The starting design is a 91-residue minibinder that rests its strands and nearby loops against a SUF system NifU family Fe-S cluster assembly protein from Spirochaetales. Every structure and outcome here is computed, not measured at the bench.

Target: MTIEDELYREIILDNYKSKKNRGTLENATLKSEGANPSCGDELELFVELDGKTIKRATYEGAGCSICCASANMLCDAVSGRDLDEVRDVLRRFKAMLLEGGDADFPDELSDLEAMEGVKQYPVRIKCALLSWSTLELMLRKNEDAPQPGAQ

Starting binder: QNYLPQIVNTTPEKAQRLKDKRVGENMLVTEIRPGRFLLEWRKPGSHSEKDIRKFLIIYKKGKLRLYIVKNDAESKRLAKEAIEKIKKVLQ

Predicted complex (target, then binder):
Amino acid sequence: MTIEDELYREIILDNYKSKKNRGTLENATLKSEGANPSCGDELELFVELDGKTIKRATYEGAGCSICCASANMLCDAVSGRDLDEVRDVLRRFKAMLLEGGDADFPDELSDLEAMEGVKQYPVRIKCALLSWSTLELMLRKNEDAPQPGAQ
Amino acid sequence: QNYLPQIVNTTPEKAQRLKDKRVGENMLVTEIRPGRFLLEWRKPGSHSEKDIRKFLIIYKKGKLRLYIVKNDAESKRLAKEAIEKIKKVLQ
């Protein structure tokens, strides 16, 4: 085991144990559920969307340490960001795990780079992606909905 | 996040000064591979493995990122000391 592998495991464990982003969100404007039948992971994602900015994201769920750590990282990564930036982070994260892309994120999001090692374990890739796939579907449904101004 | 890195802006040429460099009496930096360095601190007078602290240094795109490997109070204190010593090497 390399020292980089040791660091990444500790980052994942820290995010798994964190309660920072765990819980329902009182001001949520979007809510979606995701499940991974392969390992029994389930989660709910809560997002407060204000115009084109995600003000806050939280999650609830039961799953493996990788699933929960990834969900916590996602909430940190998207809270306070506009949707264009969120989509770019999502694209980079998926590319890192699925397409051989670089583990290269802004300094404040460097925890995401810890998930690069998961790509070696195909079953675990689904665990790491569950929250991000849930977000992607959430945002796609929001784009397809009638515009709020037209209500 | 307890693992957010401490950052120093520098050039590739200056970062290379860290290769196999003692940055203080008890801190030695060795190059693991290009752009990756291990900083080891050893407690003065100790030969025990438990009195070693390790830090990973990653150079990428004009920045050195210093990571704590074991998240404890002594490592956090030493990380601040290590950054100050690294800055002196990079001057």
């Amino acid at each position: 085991m390399t020292i980089e592998d040791e660091l990444y495991r500790e980052i994942i464990l820290d995010n798994y144990k964190s309660k920072k982003n765990r819980g329902t969100l009182e001001n949520a404007t979007l809510k979606s559920e995701g499940a991974n039948p392969s390992c029994g992971d389930e989660l709910e994602l809560f997002v407060e969307l204000d115009g084109k900015t995600i003000k806050r994201a939280t999650y609830e769920g039961a799953g493996c340490s990788i699933c929960c750590a990834s969900a916590n990282m996602l909430c940190d990564a998207v809270s306070g960001r506009d949707l264009d930036e969120v989509r770019d982070v999502l694209r980079r994260f998926k590319a890192m795990l699925l397409e051989g892309g670089d583990a290269d994120f802004p300094d404040e999001l460097s925890d995401l780079e810890a998930m690069e090692g998961v790509k070696q374990y195909p079953v675990r890739i689904k665990c790491a992606l569950l929250s991000w796939s849930t977000l992607e579907l959430m945002l796609r449904k929001n784009e397809d909905a009638p515009q709020p101004g037209a209500q | 996040q307890n693992y957010l890195p401490q950052i120093v802006n520098t050039t590739p040429e200056k970062a290379q000064r860290l290769k196999d460099k003692r940055v203080g009496e008890n801190m030695l930096v060795t190059e693991i591979r290009p752009g990756r360095f291990l900083l080891e601190w050893r407690k003065p007078g100790s030969h025990s493995e438990k009195d070693i602290r390790k830090f990973l240094i990653i150079y990428k795109k004009g920045k050195l990122r210093l990571y704590i490997v074991k998240n404890d109070a002594e490592s956090k204190r030493l990380a601040k000391e290590a950054i100050e010593k690294i800055k002196k090497v990079l001057q």

The binder's Tyr3, Leu56, Tyr67 and Val69 lie along the target helix running from Ile3 to Asp14. Its Arg33 and Arg36 pair with target Glu4, while Lys60, Lys61, Lys63 and Arg65 face the target's acidic loop, Asp102 to Glu108. Substitutions are always in the binder, and are made on the best design so far, the incumbent.

Binder Leu56, on a strand, rests against target Glu4. Is Leu56Asp predicted to make the binder stick better?

Result: No, predicted binding is worse, and leucine stays. The variant cannot be placed reliably on the target. Aspartate probably gives up nonpolar contact while bringing a negative charge next to another.

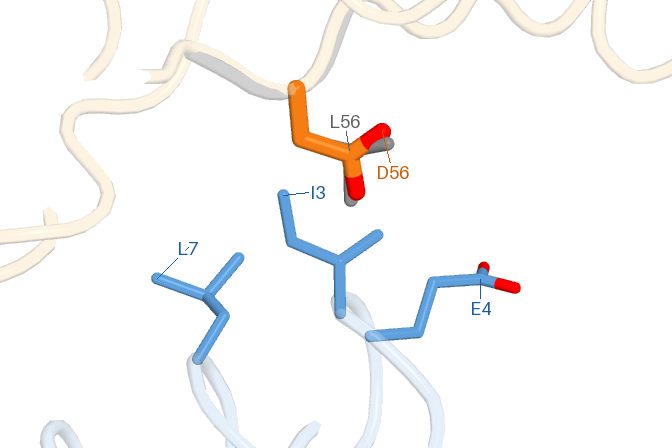
Leu56Asp laid onto the earlier pose near target Ile3, Glu4 and Leu7, with the old side chain gray, the new orange and target residues blue. The close-ups each come from a single predicted structure, whose polar contacts are dashed; the text goes by what most predictions agree on, which may be fewer bonds.

Binder Arg65 hydrogen-bonds to the target's Phe105 backbone and forms salt bridges with its Asp107 and Glu113; binder Val69 touches target Ile3 and Glu6. Is modelled binding gained or reduced with Arg65Ser+Val69Trp?

Result: Reduced, so the incumbent stands. No dependable pose emerges. Serine lacks arginine's reach and charge, and tryptophan may crowd the helix; either could be responsible.

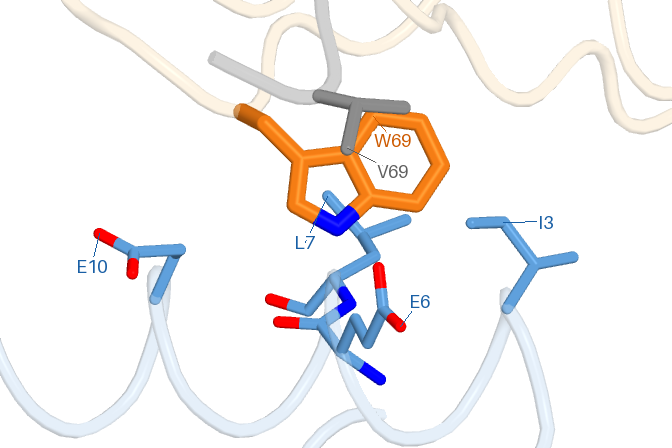
Val69Trp beside target Ile3, Glu6, Leu7 and Glu10.

Binder Gln1 only grazes the target, whereas Arg33 and Arg36 both pair with target Glu4. Does Gln1Met+Arg33Lys+Arg36Ala leave predicted binding intact?

Result: No, it is impaired, and the set is dropped. The binder's placement is uncertain, but a plausible cost is weaker charge pairing, since alanine cannot form a salt bridge.

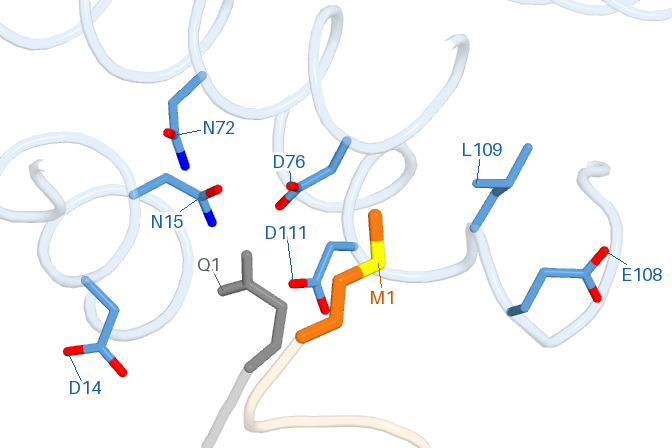
Gln1Met near target Asp14, Asp76, Glu108 and Asp111.

Binder Lys60 hydrogen-bonds to the backbone of target Ala103, and binder Lys70 has no steady partner. How would you characterise Lys60Asn+Lys70Tyr?

Result: Unfavourable: computed binding suffers, and both lysines stay. No clear pose is found. Removing positive charges may weaken attraction to this acidic surface.

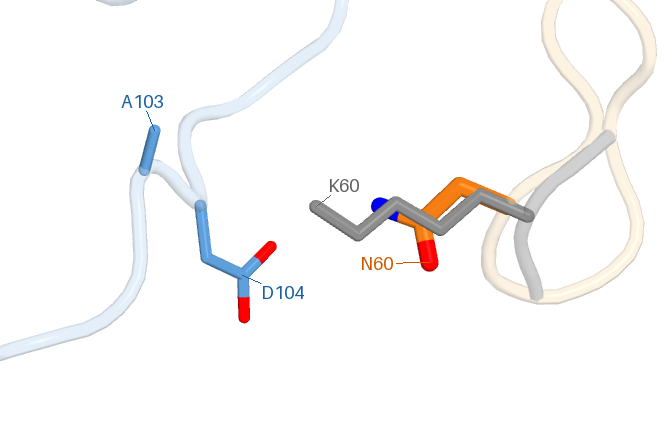
Lys60Asn beside target Ala103 and Asp104.

Binder Lys63, on a strand, forms a salt bridge with target Asp107. Is Lys63Arg predicted to be affinity-enhancing, affinity-reducing or affinity-neutral?

Result: Affinity-enhancing in the prediction, making this design the incumbent. Arg63 pairs with both Asp104 and Asp107 of the target, and binder Leu56 gains contact with target Leu7. Arginine's broad guanidinium group probably spans neighbouring carboxylates better than lysine's amine.

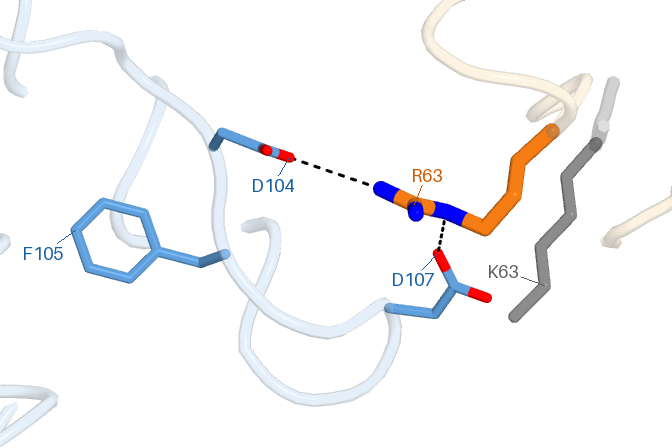
Lys63Arg with target Asp104, Phe105 and Asp107.

Binder Leu4, in a loop, leans on target Glu108, and binder Tyr67 on target Leu7. Does Leu4Tyr+Tyr67Phe improve the modelled grip?

Result: No, modelled binding worsens, and neither is kept. Without a trustworthy pose, the cause could be either the added bulk at position 4 or the missing hydroxyl at 67.

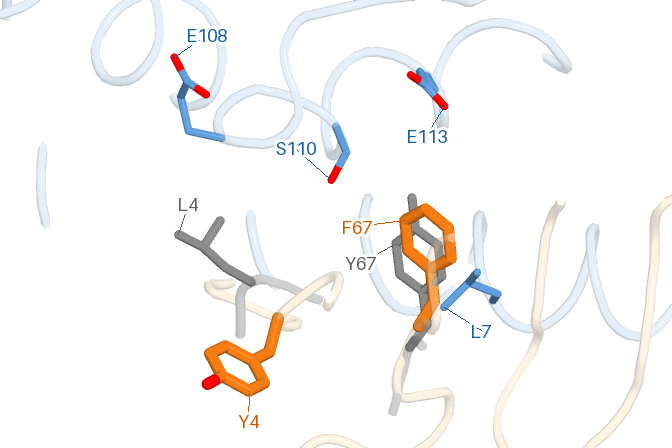
Leu4Tyr+Tyr67Phe with target Leu7, Glu108, Ser110 and Glu113.

While binder Leu4 meets target Glu108, binder Ile7, on the first strand, touches target Asp107. Is predicted binding gained or reduced with Leu4Arg+Ile7Val?

Result: Gained, and both are carried forward. Arg4 keeps the contact with target Glu108 and adds a hydrogen bond to its backbone, while Val7 still meets target Asp107. The new bond may help, though neither substitution is tested alone.

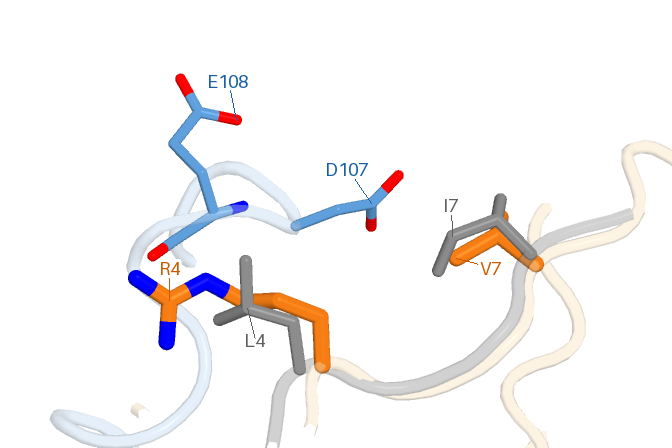
Leu4Arg+Ile7Val against target Asp107 and Glu108.

The binder's Arg4, Arg33 and Tyr67 now engage target Glu108, Glu4 and Leu7, respectively. Does Arg4His+Arg33Asn+Tyr67Ala leave computed binding intact?

Result: No, it is severely impaired, and the incumbent remains. The design finds no convincing pose, perhaps because it sheds two charged anchors and an aromatic ring together.

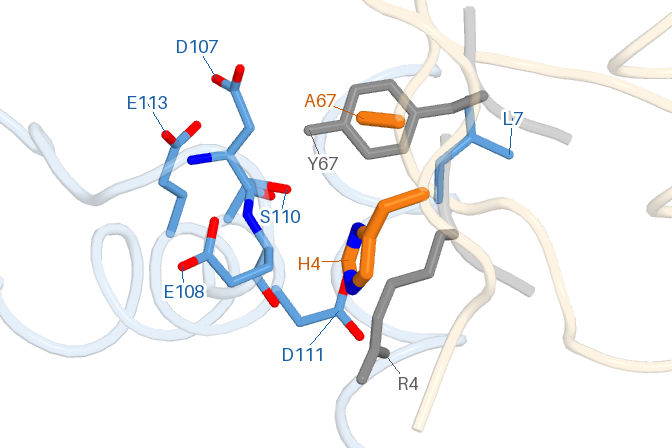
Arg4His+Tyr67Ala near target Leu7, Asp107, Glu108 and Ser110.

Binder Arg4 bonds to the target's Glu108 backbone, binder Ile68 brushes target Leu7, and Glu74, on a binder helix, makes no lasting contact. How would you characterise Arg4Leu+Ile68Pro+Glu74Lys?

Result: Favourable: predicted binding improves, and this becomes the incumbent. Leu4 and Pro68 scarcely reach the target, and Lys74 has no steady partner, so their own contacts do not explain the gain. Elsewhere, binder Gln1 settles against target Glu108 and Asp111, and binder Tyr67 hydrogen-bonds to target Ser110. A subtle shift in fit or the more positive net charge may contribute.

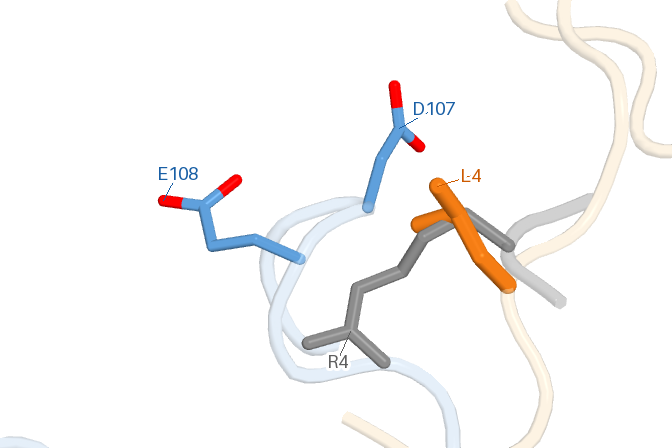
Arg4Leu beside target Asp107 and Glu108.

In this incumbent, Arg33 pairs with target Glu4, Arg65 holds target Phe105, Asp107 and Glu113, and Lys70 now forms salt bridges with target Glu6 and Glu10. Should Arg33Gln+Arg65Leu+Lys70Arg enhance, reduce or preserve predicted affinity?

Result: Predicted affinity falls sharply, and the design is set aside. Gln33 and Arg70 have no stable contacts, and Leu65 only skims target Asp107. Contacts elsewhere rearrange, but apparently cannot make up for the lost salt bridges.

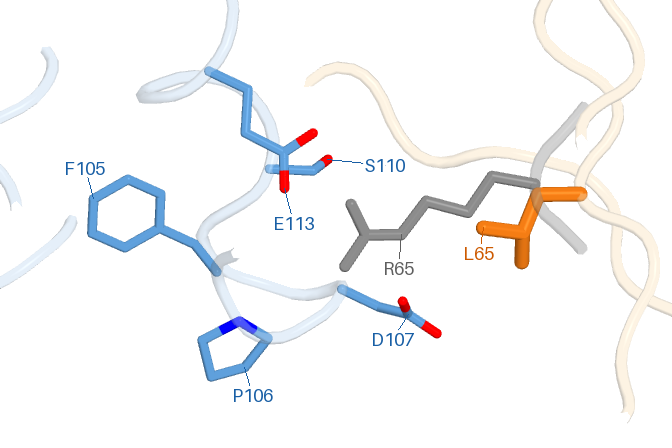
Arg65Leu facing target Phe105, Asp107 and Glu113.

Binder Arg33 pairs with target Glu4, Lys61 with target Asp102 and Asp104, and Arg63 with target Asp107. Is Arg33Glu+Lys61Met+Arg63Phe expected to make the binder stick better?

Result: No, computed binding is far worse, and nothing is kept. The pose is unresolved. All three positions lose their positive charge, and Glu33 probably repels target Glu4.

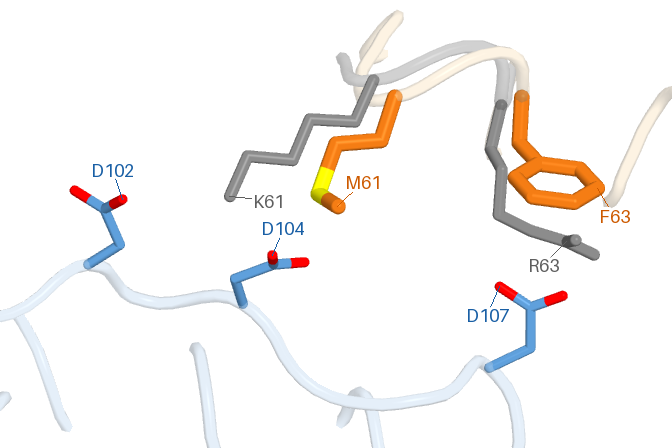
Lys61Met+Arg63Phe laid onto the earlier pose beside target Asp102, Asp104 and Asp107.

Binder Val7 sits against target Asp107, and binder Arg36 forms a salt bridge with target Glu4. Is modelled binding gained or reduced with Val7Lys+Arg36Asn?

Result: Greatly reduced, so the incumbent holds. Lys7 adds a salt bridge to target Asp107, but Asn36 offers target Glu4 only a hydrogen bond. Binder Lys60 and Tyr67 also lose their links to target Glu113 and Ser110, respectively. The new charge pair seems not to repay what is disturbed.

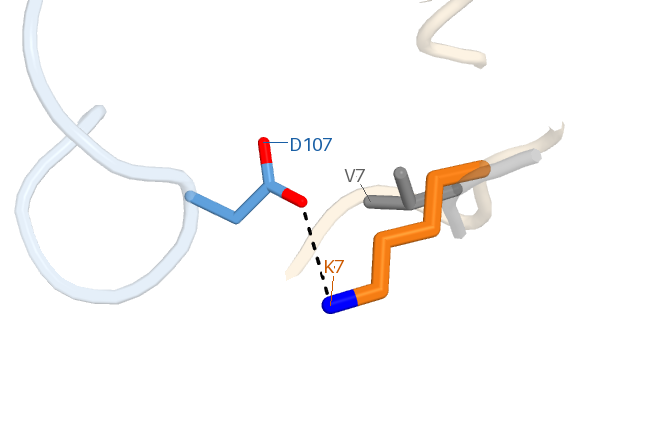
Val7Lys next to target Asp107.

Binder Gln1 hydrogen-bonds to target Asp76 and Asp111 and touches target Glu108; binder Pro68 just reaches target Leu7. Does Gln1Asp+Pro68Trp leave predicted binding intact?

Result: Yes, it is about the same, and the incumbent is retained. Asp1 gives up those contacts, Trp68 stays peripheral, and binder Lys61 loses its bridge to target Asp102. These interactions may matter little, or the substitutions may offset each other.

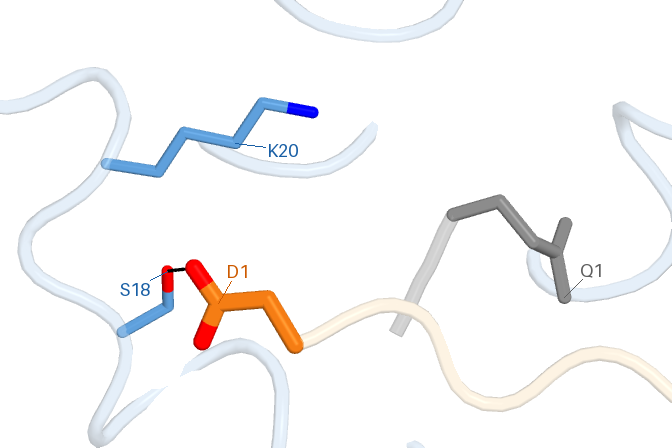
Gln1Asp near target Ser18 and Lys20, with the old binder laid onto the new pose.

Binder Lys60 links target Ala103 and Glu113. Along the target helix, binder Val69 touches Ile3 and Glu6, and binder Lys70 pairs with Glu6 and Glu10. How would you characterise Lys60Tyr+Val69Met+Lys70His?

Result: Strongly unfavourable: predicted binding suffers badly, and the set is discarded. No reliable arrangement appears. Losing charge pairs in two regions is a likely cause, though methionine may also fit poorly.

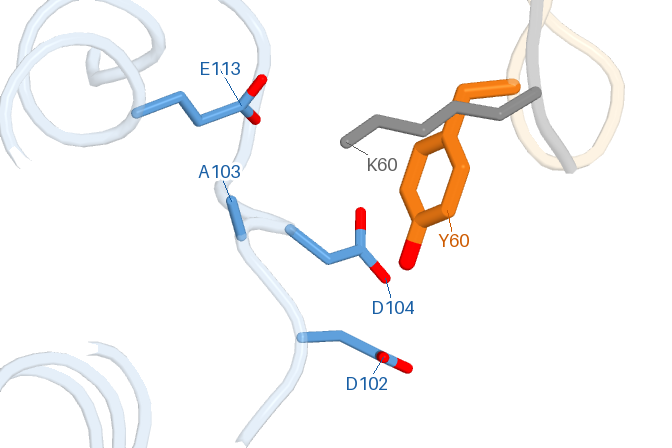
Lys60Tyr laid onto the earlier pose near target Asp102, Ala103, Asp104 and Glu113.

Binder Gln1 contacts target Asp76, Glu108 and Asp111, Leu4 grazes the target's acidic loop, and binder Asn71 hydrogen-bonds to target Asp14. Would you categorise Gln1Asn+Leu4Arg+Asn71Tyr as enhancing, reducing or neutral for computed affinity?

Result: Enhancing, and the design becomes the incumbent. Asn1 keeps a hydrogen bond to target Asp111 and Arg4 lies against target Glu108, but Tyr71 has no steady partner and binder Tyr67 loses its bond to target Ser110. The contacts do not readily explain the gain; added positive charge may help.

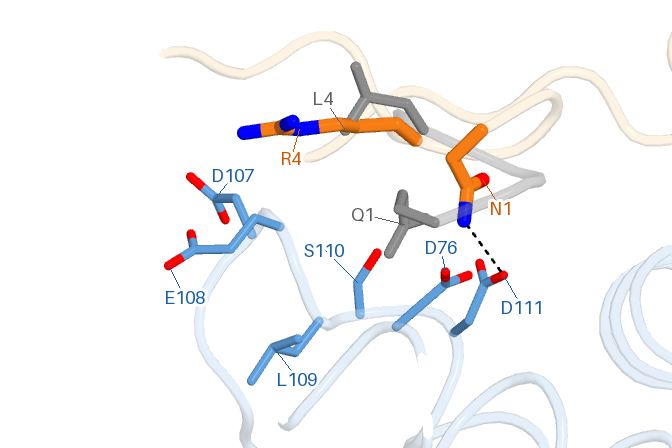
Gln1Asn+Leu4Arg near target Asp76, Asp107, Glu108 and Asp111.

This incumbent is the best design overall, predicted to bind far better than the start. It carries Gln1Asn+Leu4Arg+Ile7Val+Lys63Arg+Ile68Pro+Asn71Tyr+Glu74Lys.

Its sequence: NNYRPQVVNTTPEKAQRLKDKRVGENMLVTEIRPGRFLLEWRKPGSHSEKDIRKFLIIYKKGRLRLYPVKYDAKSKRLAKEAIEKIKKVLQ

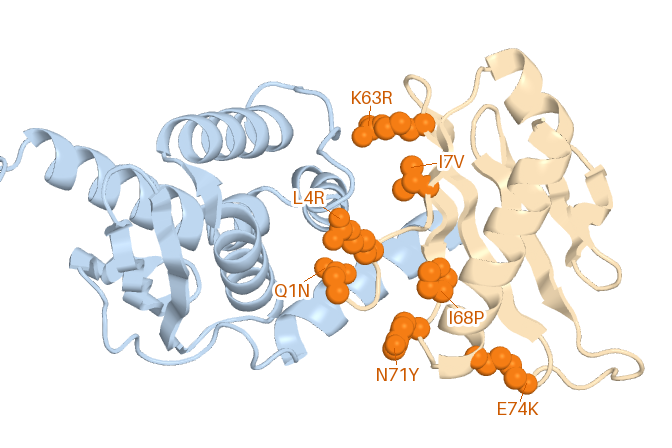
The whole final complex, target pale blue and binder pale orange, with side chains that differ from the start as orange spheres.

Against this target, the predictions favour long, positively charged side chains around a small nonpolar patch. Binder Arg33 and Arg36 hold target Glu4, while Lys60, Lys61, Arg63 and Arg65 engage the target's acidic loop and Glu113. Arginine over lysine at 63 is the only improvement shown in isolation. Binder Tyr3, Leu56, Tyr67 and Val69 supply aromatic and aliphatic surface for the target helix around Ile3 and Leu7.

The binder's edges look more tolerant: both leucine and arginine at position 4 appear in improved designs, and positions 1 and 68 accept quite different residues. The predictions disfavour aspartate at 56 and designs that strip charge from the basic anchors. Designs replacing Tyr67 or enlarging Val69 also fare worse, although these substitutions, like the losses of basic anchors, always come with others, so their individual costs remain uncertain.